# Side-chain swaps in a minibinder against a chemoreceptor zinc-binding domain protein

The target was a chemoreceptor zinc-binding domain-containing protein from Cyanophyceae.

Target sequence: MVNFSLAKAKHAIWNVKLTTFIGCNNAAAPENCLVSYRDCQFGKWLYTQGLSGYRTLAEMREIELVHRQLHQMALEVIQLKEANQIQMAQEKVIEMQIVSQRMMQLMDKVAQTATVSSQN

Starting minibinder: SLIEILEKLLKKVINTSSLEKIFDAVDKALDEIEEEIAKSGKNKKKYYLIKTALARANEELKKFSEESENALEEVSEVFSDFLEEAIELLKN

Folding the sequences together gives this model.
Amino acid sequence: MVNFSLAKAKHAIWNVKLTTFIGCNNAAAPENCLVSYRDCQFGKWLYTQGLSGYRTLAEMREIELVHRQLHQMALEVIQLKEANQIQMAQEKVIEMQIVSQRMMQLMDKVAQTATVSSQN
Amino acid sequence: SLIEILEKLLKKVINTSSLEKIFDAVDKALDEIEEEIAKSGKNKKKYYLIKTALARANEELKKFSEESENALEEVSEVFSDFLEEAIELLKN
């Protein structure tokens, strides 16, 4: 089972990692940006257990959409940097900040609901 | 400077094996960062990005540590990874 607090912490720092990647020629792309939305650690949990376990929560379905959107935007950032379009890559990261904040708000709501309905 | 604050924090995170001491060090560093932002002017988006991300990560990692029995390695890794990236961002 994924820990939502740890996932939120890693997500909170993701924008700094992308900003650093854009600004540094030798910086490695963040790990989650190199794999598809289904193949990252969160995505594997989401599509094997999360959606089936929490499918009645509208927030969980929205998390799926936003997570996919963030991965697509992250791939666009990498492509823009590789094409030496640094300003466009920076603008995309700014757009990602809005989507990222929404993702974290949705995770907060799901975590609150999961805690109330499941006593592990 | 902000770089000096972050480098000091990074060394403490790497060299400390107590979650309580790591979180205390991060809490103190966040206060120092806020003071540094006030001194260096309000148009430094990199400084606010770093402070906001560190503060939110600290909040969530504290919750994670309450929910997990062996949080030290994950907490230390997340903070050290973030601090290394933040320091690199400031040097560019």
């Amino acid at each position: 089972m994924v820990n939502f607090s740890l996932a939120k912490a890693k997500h909170a720092i993701w924008n700094v990692k992308l900003t650093t990647f854009i600004g540094c020629n030798n910086a490695a792309a963040p790990e989650n940006c190199l794999v598809s939305y289904r193949d990252c650690q969160f995505g594997k949990w989401l599509y094997t257990q999360g959606l089936s376990g929490y499918r009645t929560l509208a927030e969980m379905r929205e998390i799926e959409l936003v997570h996919r959107q963030l991965h697509q935007m992250a791939l666009e950032v990498i492509q823009l940097k590789e094409a030496n379009q640094i300003q466009m890559a920076q603008e995309k990261v700014i757009e990602m900040q809005i989507v990222s904040q929404r993702m974290m708000q949705l995770m907060d709501k799901v975590a609150q609901t999961a805690t109330v309905s499941s006593q592990n | 400077s902000l770089i000096e604050i972050l480098e000091k924090l990074l060394k403490k995170v790497i060299n400390t094996s107590s979650l309580e001491k790591i979180f205390d060090a991060v809490d103190k560093a966040l206060d120092e960062i806020e003071e540094e932002i006030a001194k260096s002017g309000k148009n430094k988006k990199k400084y606010y990005l770093i402070k906001t991300a560190l503060a939110r990560a600290n909040e969530e990692l504290k919750k994670f540590s309450e929910e997990s029995e062996n949080a030290l390695e994950e907490v230390s890794e997340v903070f050290s990874d973030f601090l290394e990236e933040a320091i690199e961002l400031l040097k560019n």

Nothing here was measured experimentally; all structures and binding effects were computed predictions.

## The target-facing side of helix 3

The first variant, F64V, was expected to be a weaker binder than its parent (the best design so far, here the starting one). In helix 3 of the binder, Phe64 had rested against target Asn3 and Leu6. Valine kept both and added Ser5, but binder Glu67 lost its hydrogen bond to target Asn3, and packing loosened further along the helix. The smaller, branched side chain may have seated the helix less well.

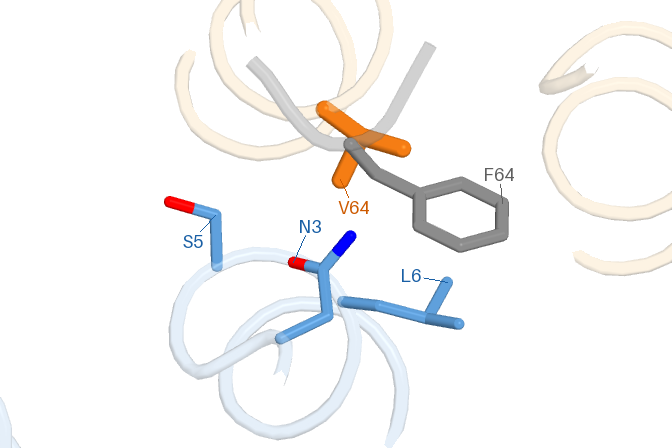
F64V beside target Asn3, Ser5 and Leu6, with the old side chain in gray, the new one in orange and target residues in blue. Dashes in these pictures mark polar contacts in a single prediction; the discussion ignores those that don't recur across predictions.

With E60A, one turn earlier, a far weaker binder was expected. Binder Glu60 had lain against target Lys8 and Ala9 and formed a salt bridge with the lysine, despite the like charge of target Asp108 nearby. The alanine variant could not be placed reliably, suggesting that the lost reach and charge pairing outweighed any relief from repulsion.

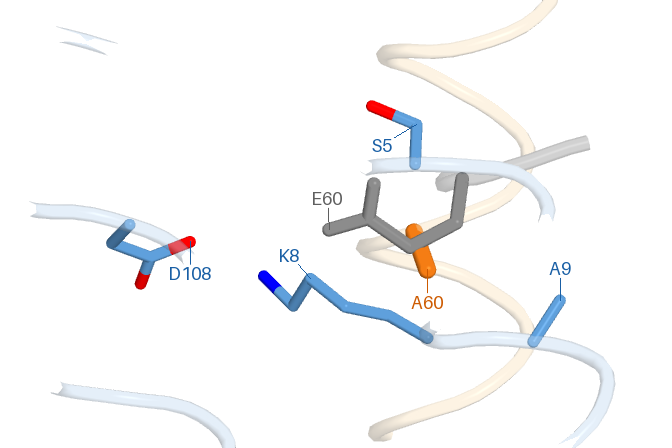
E60A with target Ser5, Lys8, Ala9 and Asp108.

L49H, also in helix 3, was expected to give a weaker binder. Leucine had touched target Val16, whereas histidine met Thr19 instead. On binder helix 4, Asp81 lost its salt bridge to target Lys17, and Glu85 and Glu88 lost their contacts with target Thr20. The polar ring probably disturbed the fit of both helices, which new contacts from binder Ala53 to target Val16 and from Asp81 to target Gln41 did not offset.

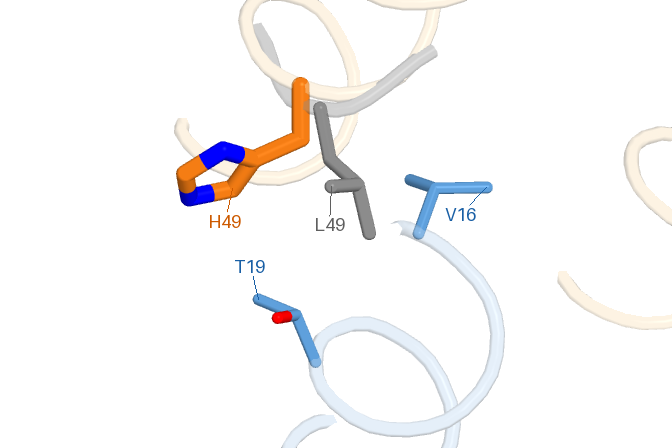
L49H near target Val16 and Thr19, with the old binder superimposed on the new pose.

A weaker binder was also expected from R56Q. Midway along binder helix 3, Arg56 had packed against target Ala12 and Met104 while sitting near the positive charge of Lys8. Glutamine removed that repulsion but reached only Ala12, and binder Leu49 parted from target Val16. Arginine's length seemed to be worth its electrostatic cost.

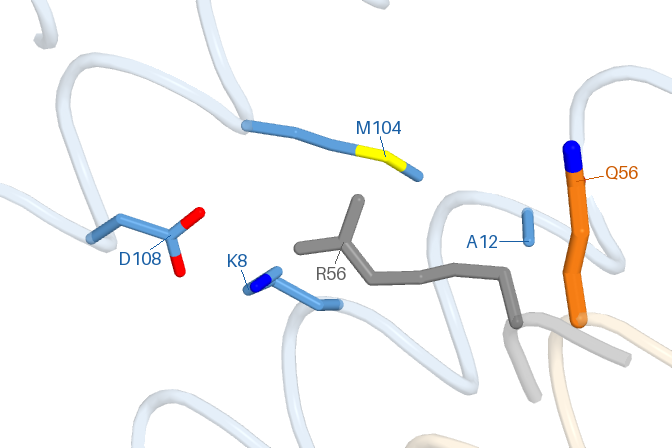
R56Q among target Lys8, Ala12, Met104 and Asp108.

The E60W variant was expected to be a weaker binder than the parent. No dependable bound arrangement emerged, so the tryptophan's contacts were unknown. Its bulky, neutral ring could not replace the salt bridge to target Lys8, a plausible reason for the decline.

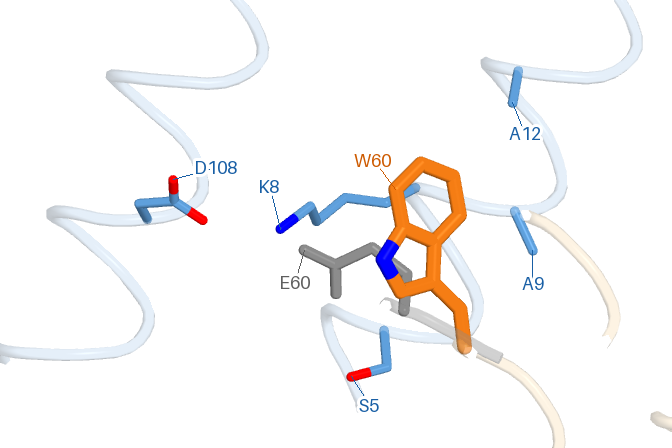
E60W with target Ser5, Lys8, Ala9, Ala12 and Asp108.

## The nonpolar middle and the neighbouring lysine

F82I, in binder helix 4, left the expected binding strength about unchanged. Phenylalanine had covered target Ile13 and Val16, while isoleucine touched only Ile13. Binder Val78 gained packing with target Ala9, and binder Glu85 met target Ile13 but lost a backbone hydrogen bond with Thr20. These changes may have cancelled, and the aromatic ring appeared dispensable. The parent was retained.

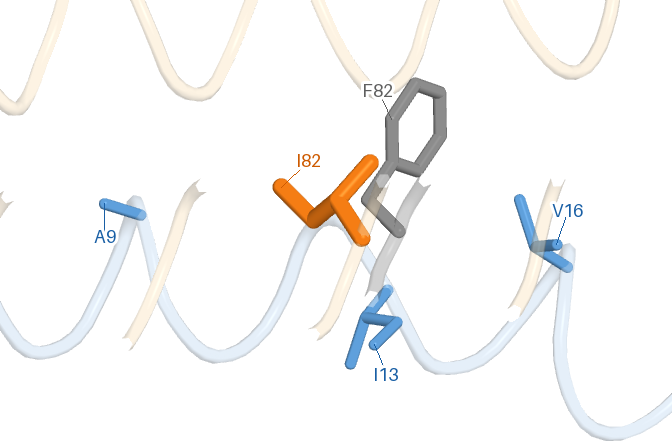
F82I facing target Ala9, Ile13 and Val16.

E60Q yielded what was expected to be a weaker binder. Glutamine preserved the packing against target Lys8 and Ala9, but offered the lysine a hydrogen bond in place of a salt bridge. The bridge between binder Glu74 and target Lys10 also disappeared. Because glutamine closely matches glutamate in shape, the result pointed to a role for the negative charge itself.

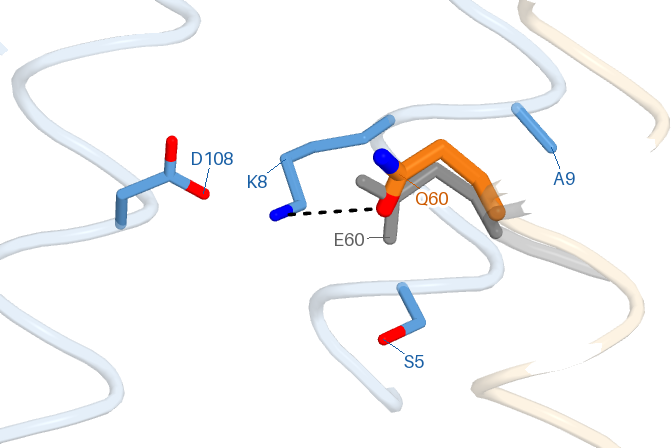
E60Q beside target Ser5, Lys8, Ala9 and Asp108.

After L89I, near the end of helix 4, the design was expected to be a far weaker binder. Leucine had leaned on target Thr19 and Thr20, and its isomer gave no trustworthy model of the complex. Isoleucine branches next to the backbone and may have fitted this helical site poorly, although no contacts were available to explain so large a loss.

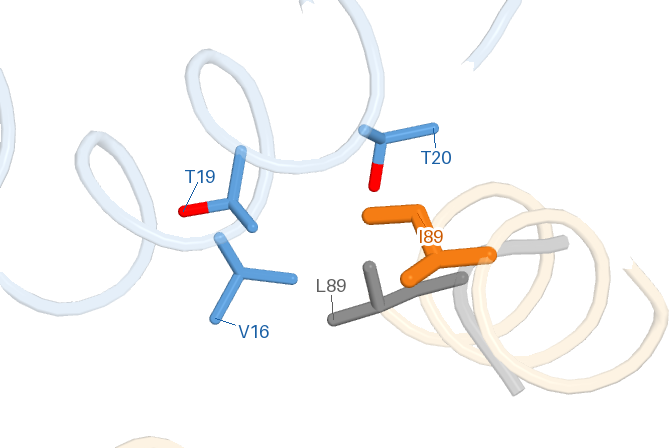
L89I near target Val16, Thr19 and Thr20, with the variant superimposed on the earlier design's pose.

L61S was likewise expected to make a much weaker binder. From helix 3, binder Leu61 had covered target Ala9, and with serine the binder's position became uncertain. An alanine projects very little, so its partner probably needed a nonpolar reach that the short, polar serine lacked.

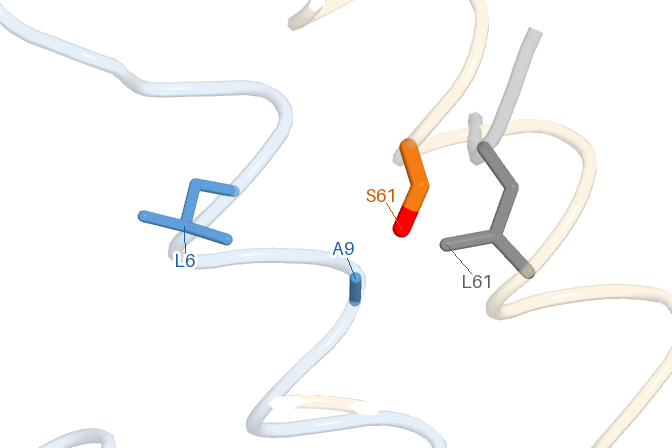
L61S opposite target Leu6 and Ala9.

For E60D, the expectation was a weaker binder. Aspartate still touched target Ala9 but lost both the packing and the salt bridge with Lys8. Binder Leu49 and Asp81 also let go of target Val16 and Lys17, respectively, though binder Val78 gained target Ile13. Read alongside E60Q, this suggested that position 60 needed both the charge and the length to deliver it.

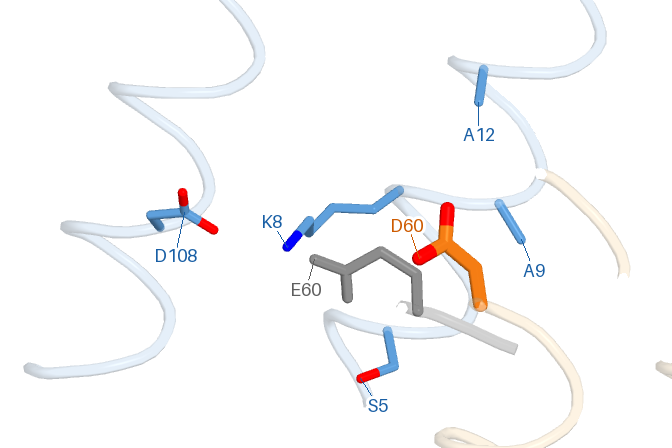
E60D with target Ser5, Lys8, Ala9, Ala12 and Asp108.

The F82L variant was expected to be a stronger binder and became the new parent. Leucine maintained the packing of phenylalanine against both target Ile13 and Val16, and neighbouring binder Asp81 now touched Ile13 too. Isoleucine had missed Val16, so the advantage plausibly came from a shape that spanned both nonpolar residues with less bulk than a ring.

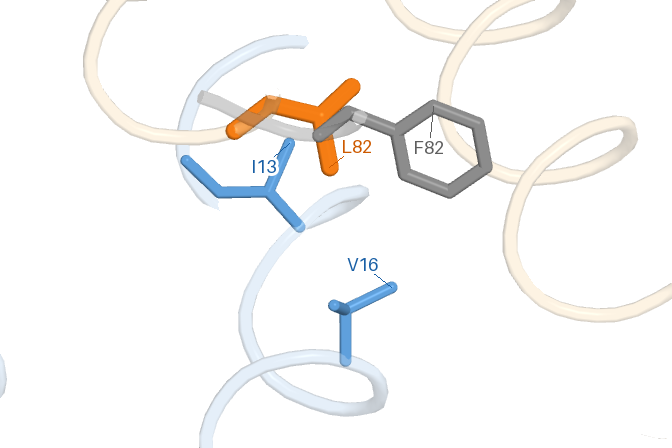
F82L facing target Ile13 and Val16.

## Along helix 4 and across to helix 3

On the Leu82 parent, E74N was expected to give neither a stronger nor a weaker binder, and it was not kept. Early in helix 4, binder Glu74 had touched target Leu6 and paired with Lys10. Asparagine retained only the Leu6 contact, implying that this salt bridge contributed little overall, though binder Arg56 also moved clear of the like-charged target Lys8.

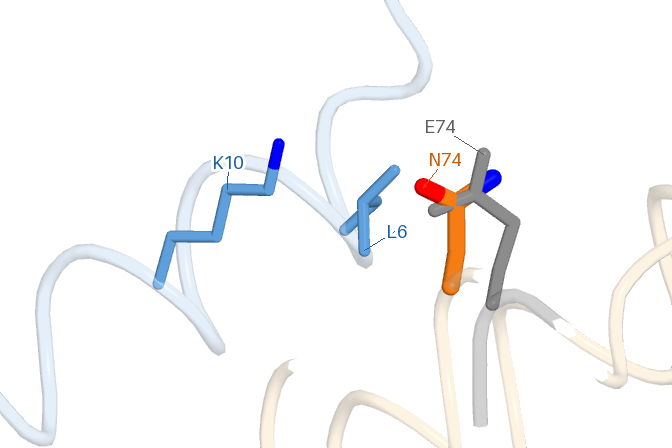
E74N beside target Leu6 and Lys10.

L89S was expected to produce a weaker binder. Serine stayed against target Thr20 but gave up Thr19. Binder Leu49 lost target Val16 and Thr19, and binder Arg56 lost target Ala12, while binder Glu85 picked up Val16. Leucine's bulk may have steadied this end of the interface. Serine cost less than isoleucine had on the earlier parent, so shape seemed to matter beyond nonpolar character alone.

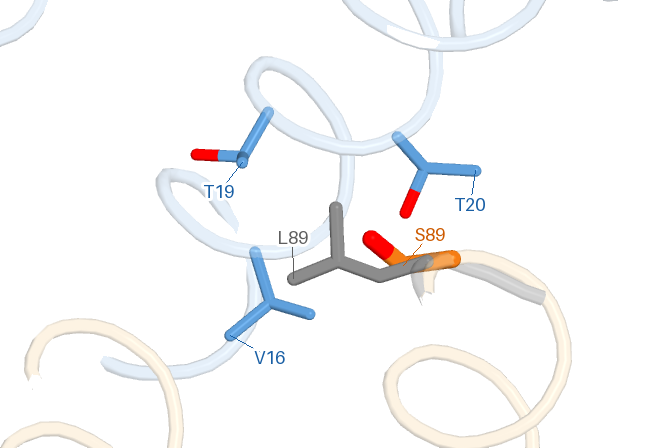
L89S near target Val16, Thr19 and Thr20.

E77R produced a variant expected to bind about as strongly as the parent, which stayed in place. Neither glutamate nor arginine made a lasting contact with the target from this helix 4 position, which probably explained why a full charge reversal was tolerated.

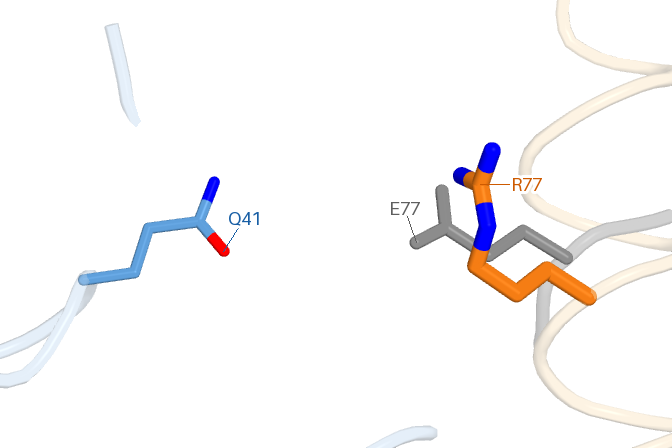
E77R with target Gln41.

With E60V, back on helix 3, the design was expected to be a far weaker binder. The parent's glutamate still packed against target Lys8 and Ala9 and paired with the lysine, whereas the variant found no convincing placement. Like alanine, valine is both short and uncharged, a likely reason why these swaps fared worst at this position.

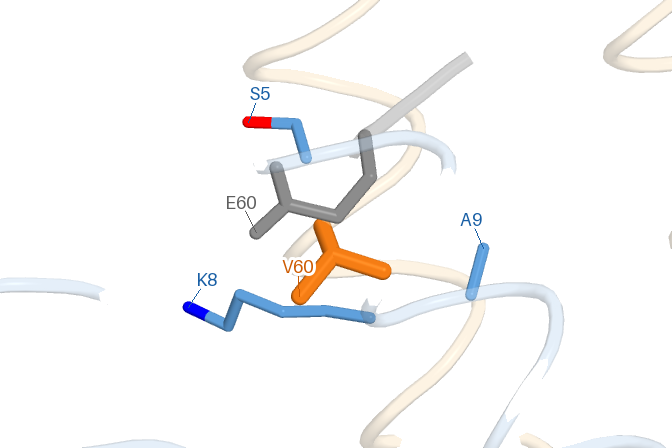
E60V beside target Ser5, Lys8 and Ala9.

E74V, in helix 4, was expected to leave the binder roughly as strong as before, and the parent was kept. Valine preserved the packing against target Leu6 but lost the salt bridge to Lys10. Since polar asparagine had behaved alike, binder position 74 appeared to accept varied chemistry.

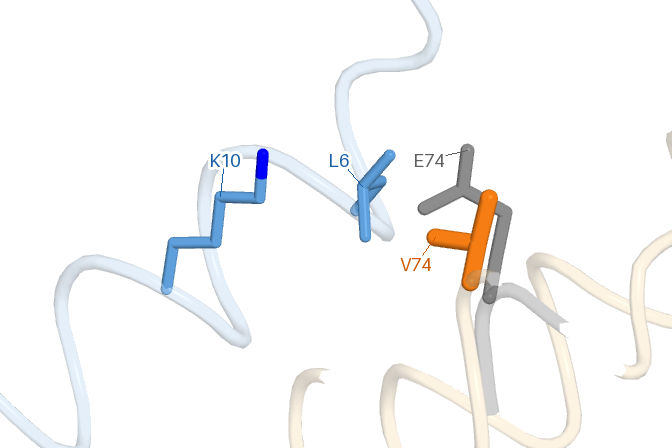
E74V beside target Leu6 and Lys10.

V78N, one turn further along helix 4, was expected to make a far stronger binder and was carried forward. Valine had packed against target Ala9, Lys10 and Ile13. Asparagine kept the Ile13 contact and hydrogen-bonded to Lys10, and the binder shifted on the target. Binder Lys45 now met target Gln90, while binder Lys46 lay against target Gly23 and hydrogen-bonded to its backbone. Binder Leu49 left target Val16, and binder Arg56 withdrew from target Ala12 and the repulsive Lys8. An amide suits a lysine partner, but the gain may have owed as much to the new seating as to that local bond.

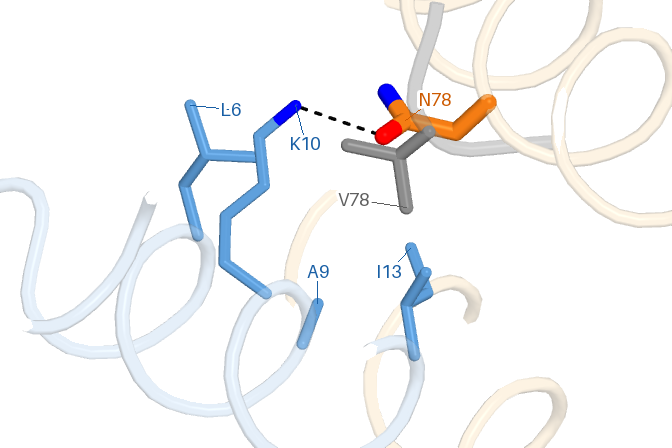
V78N among target Leu6, Ala9, Lys10 and Ile13.

The E67I variant was expected to be about as strong a binder as this parent and was not adopted. From helix 3, binder Glu67 had hydrogen-bonded to target Ser5. Isoleucine packed against the serine instead, while binder Phe64 gained a backbone hydrogen bond with it, apparently an even exchange.

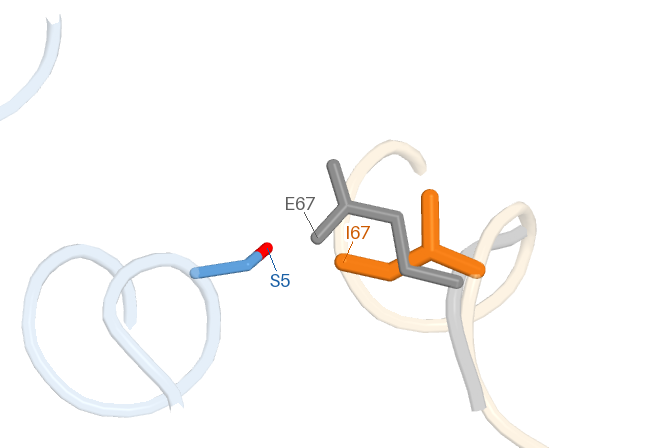
E67I next to target Ser5.

## The interface as a whole

The best design was F82L+V78N, which was expected to be a far stronger binder than the starting one and had a confidently modelled interface.

Final minibinder: SLIEILEKLLKKVINTSSLEKIFDAVDKALDEIEEEIAKSGKNKKKYYLIKTALARANEELKKFSEESENALEEVSENFSDLLEEAIELLKN

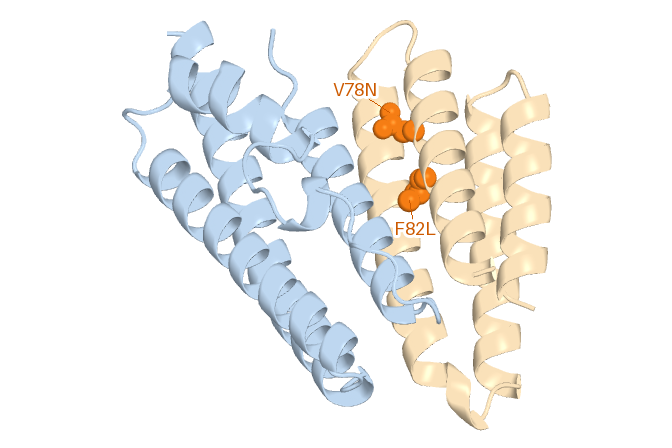
The whole final complex, with the target in pale blue, the binder in pale orange and the F82L+V78N side chains as orange spheres.

The predictions favored a binder whose helices 3 and 4 lay along the target helix running from Ser5 to Gly23, covering its nonpolar residues and giving its lysines polar partners. Binder position 60 called for glutamate, apparently for the length and charge to pair with target Lys8. Position 78 did much better with asparagine, hydrogen-bonded to target Lys10, than with valine. Leucine was preferred at binder position 61 against target Ala9, at 82 across target Ile13 and Val16, and at 89 against target Thr20. Binder Leu49, Arg56 and Phe64 each outperformed the one alternative tried, though before the binder shifted, and Arg56 lay outside the final interface.

Binder positions 67, 74 and 77 tolerated the swaps tried. The predictions argued against replacing binder Glu60, above all with a short nonpolar residue, and against serine at position 61 and isoleucine or serine at position 89.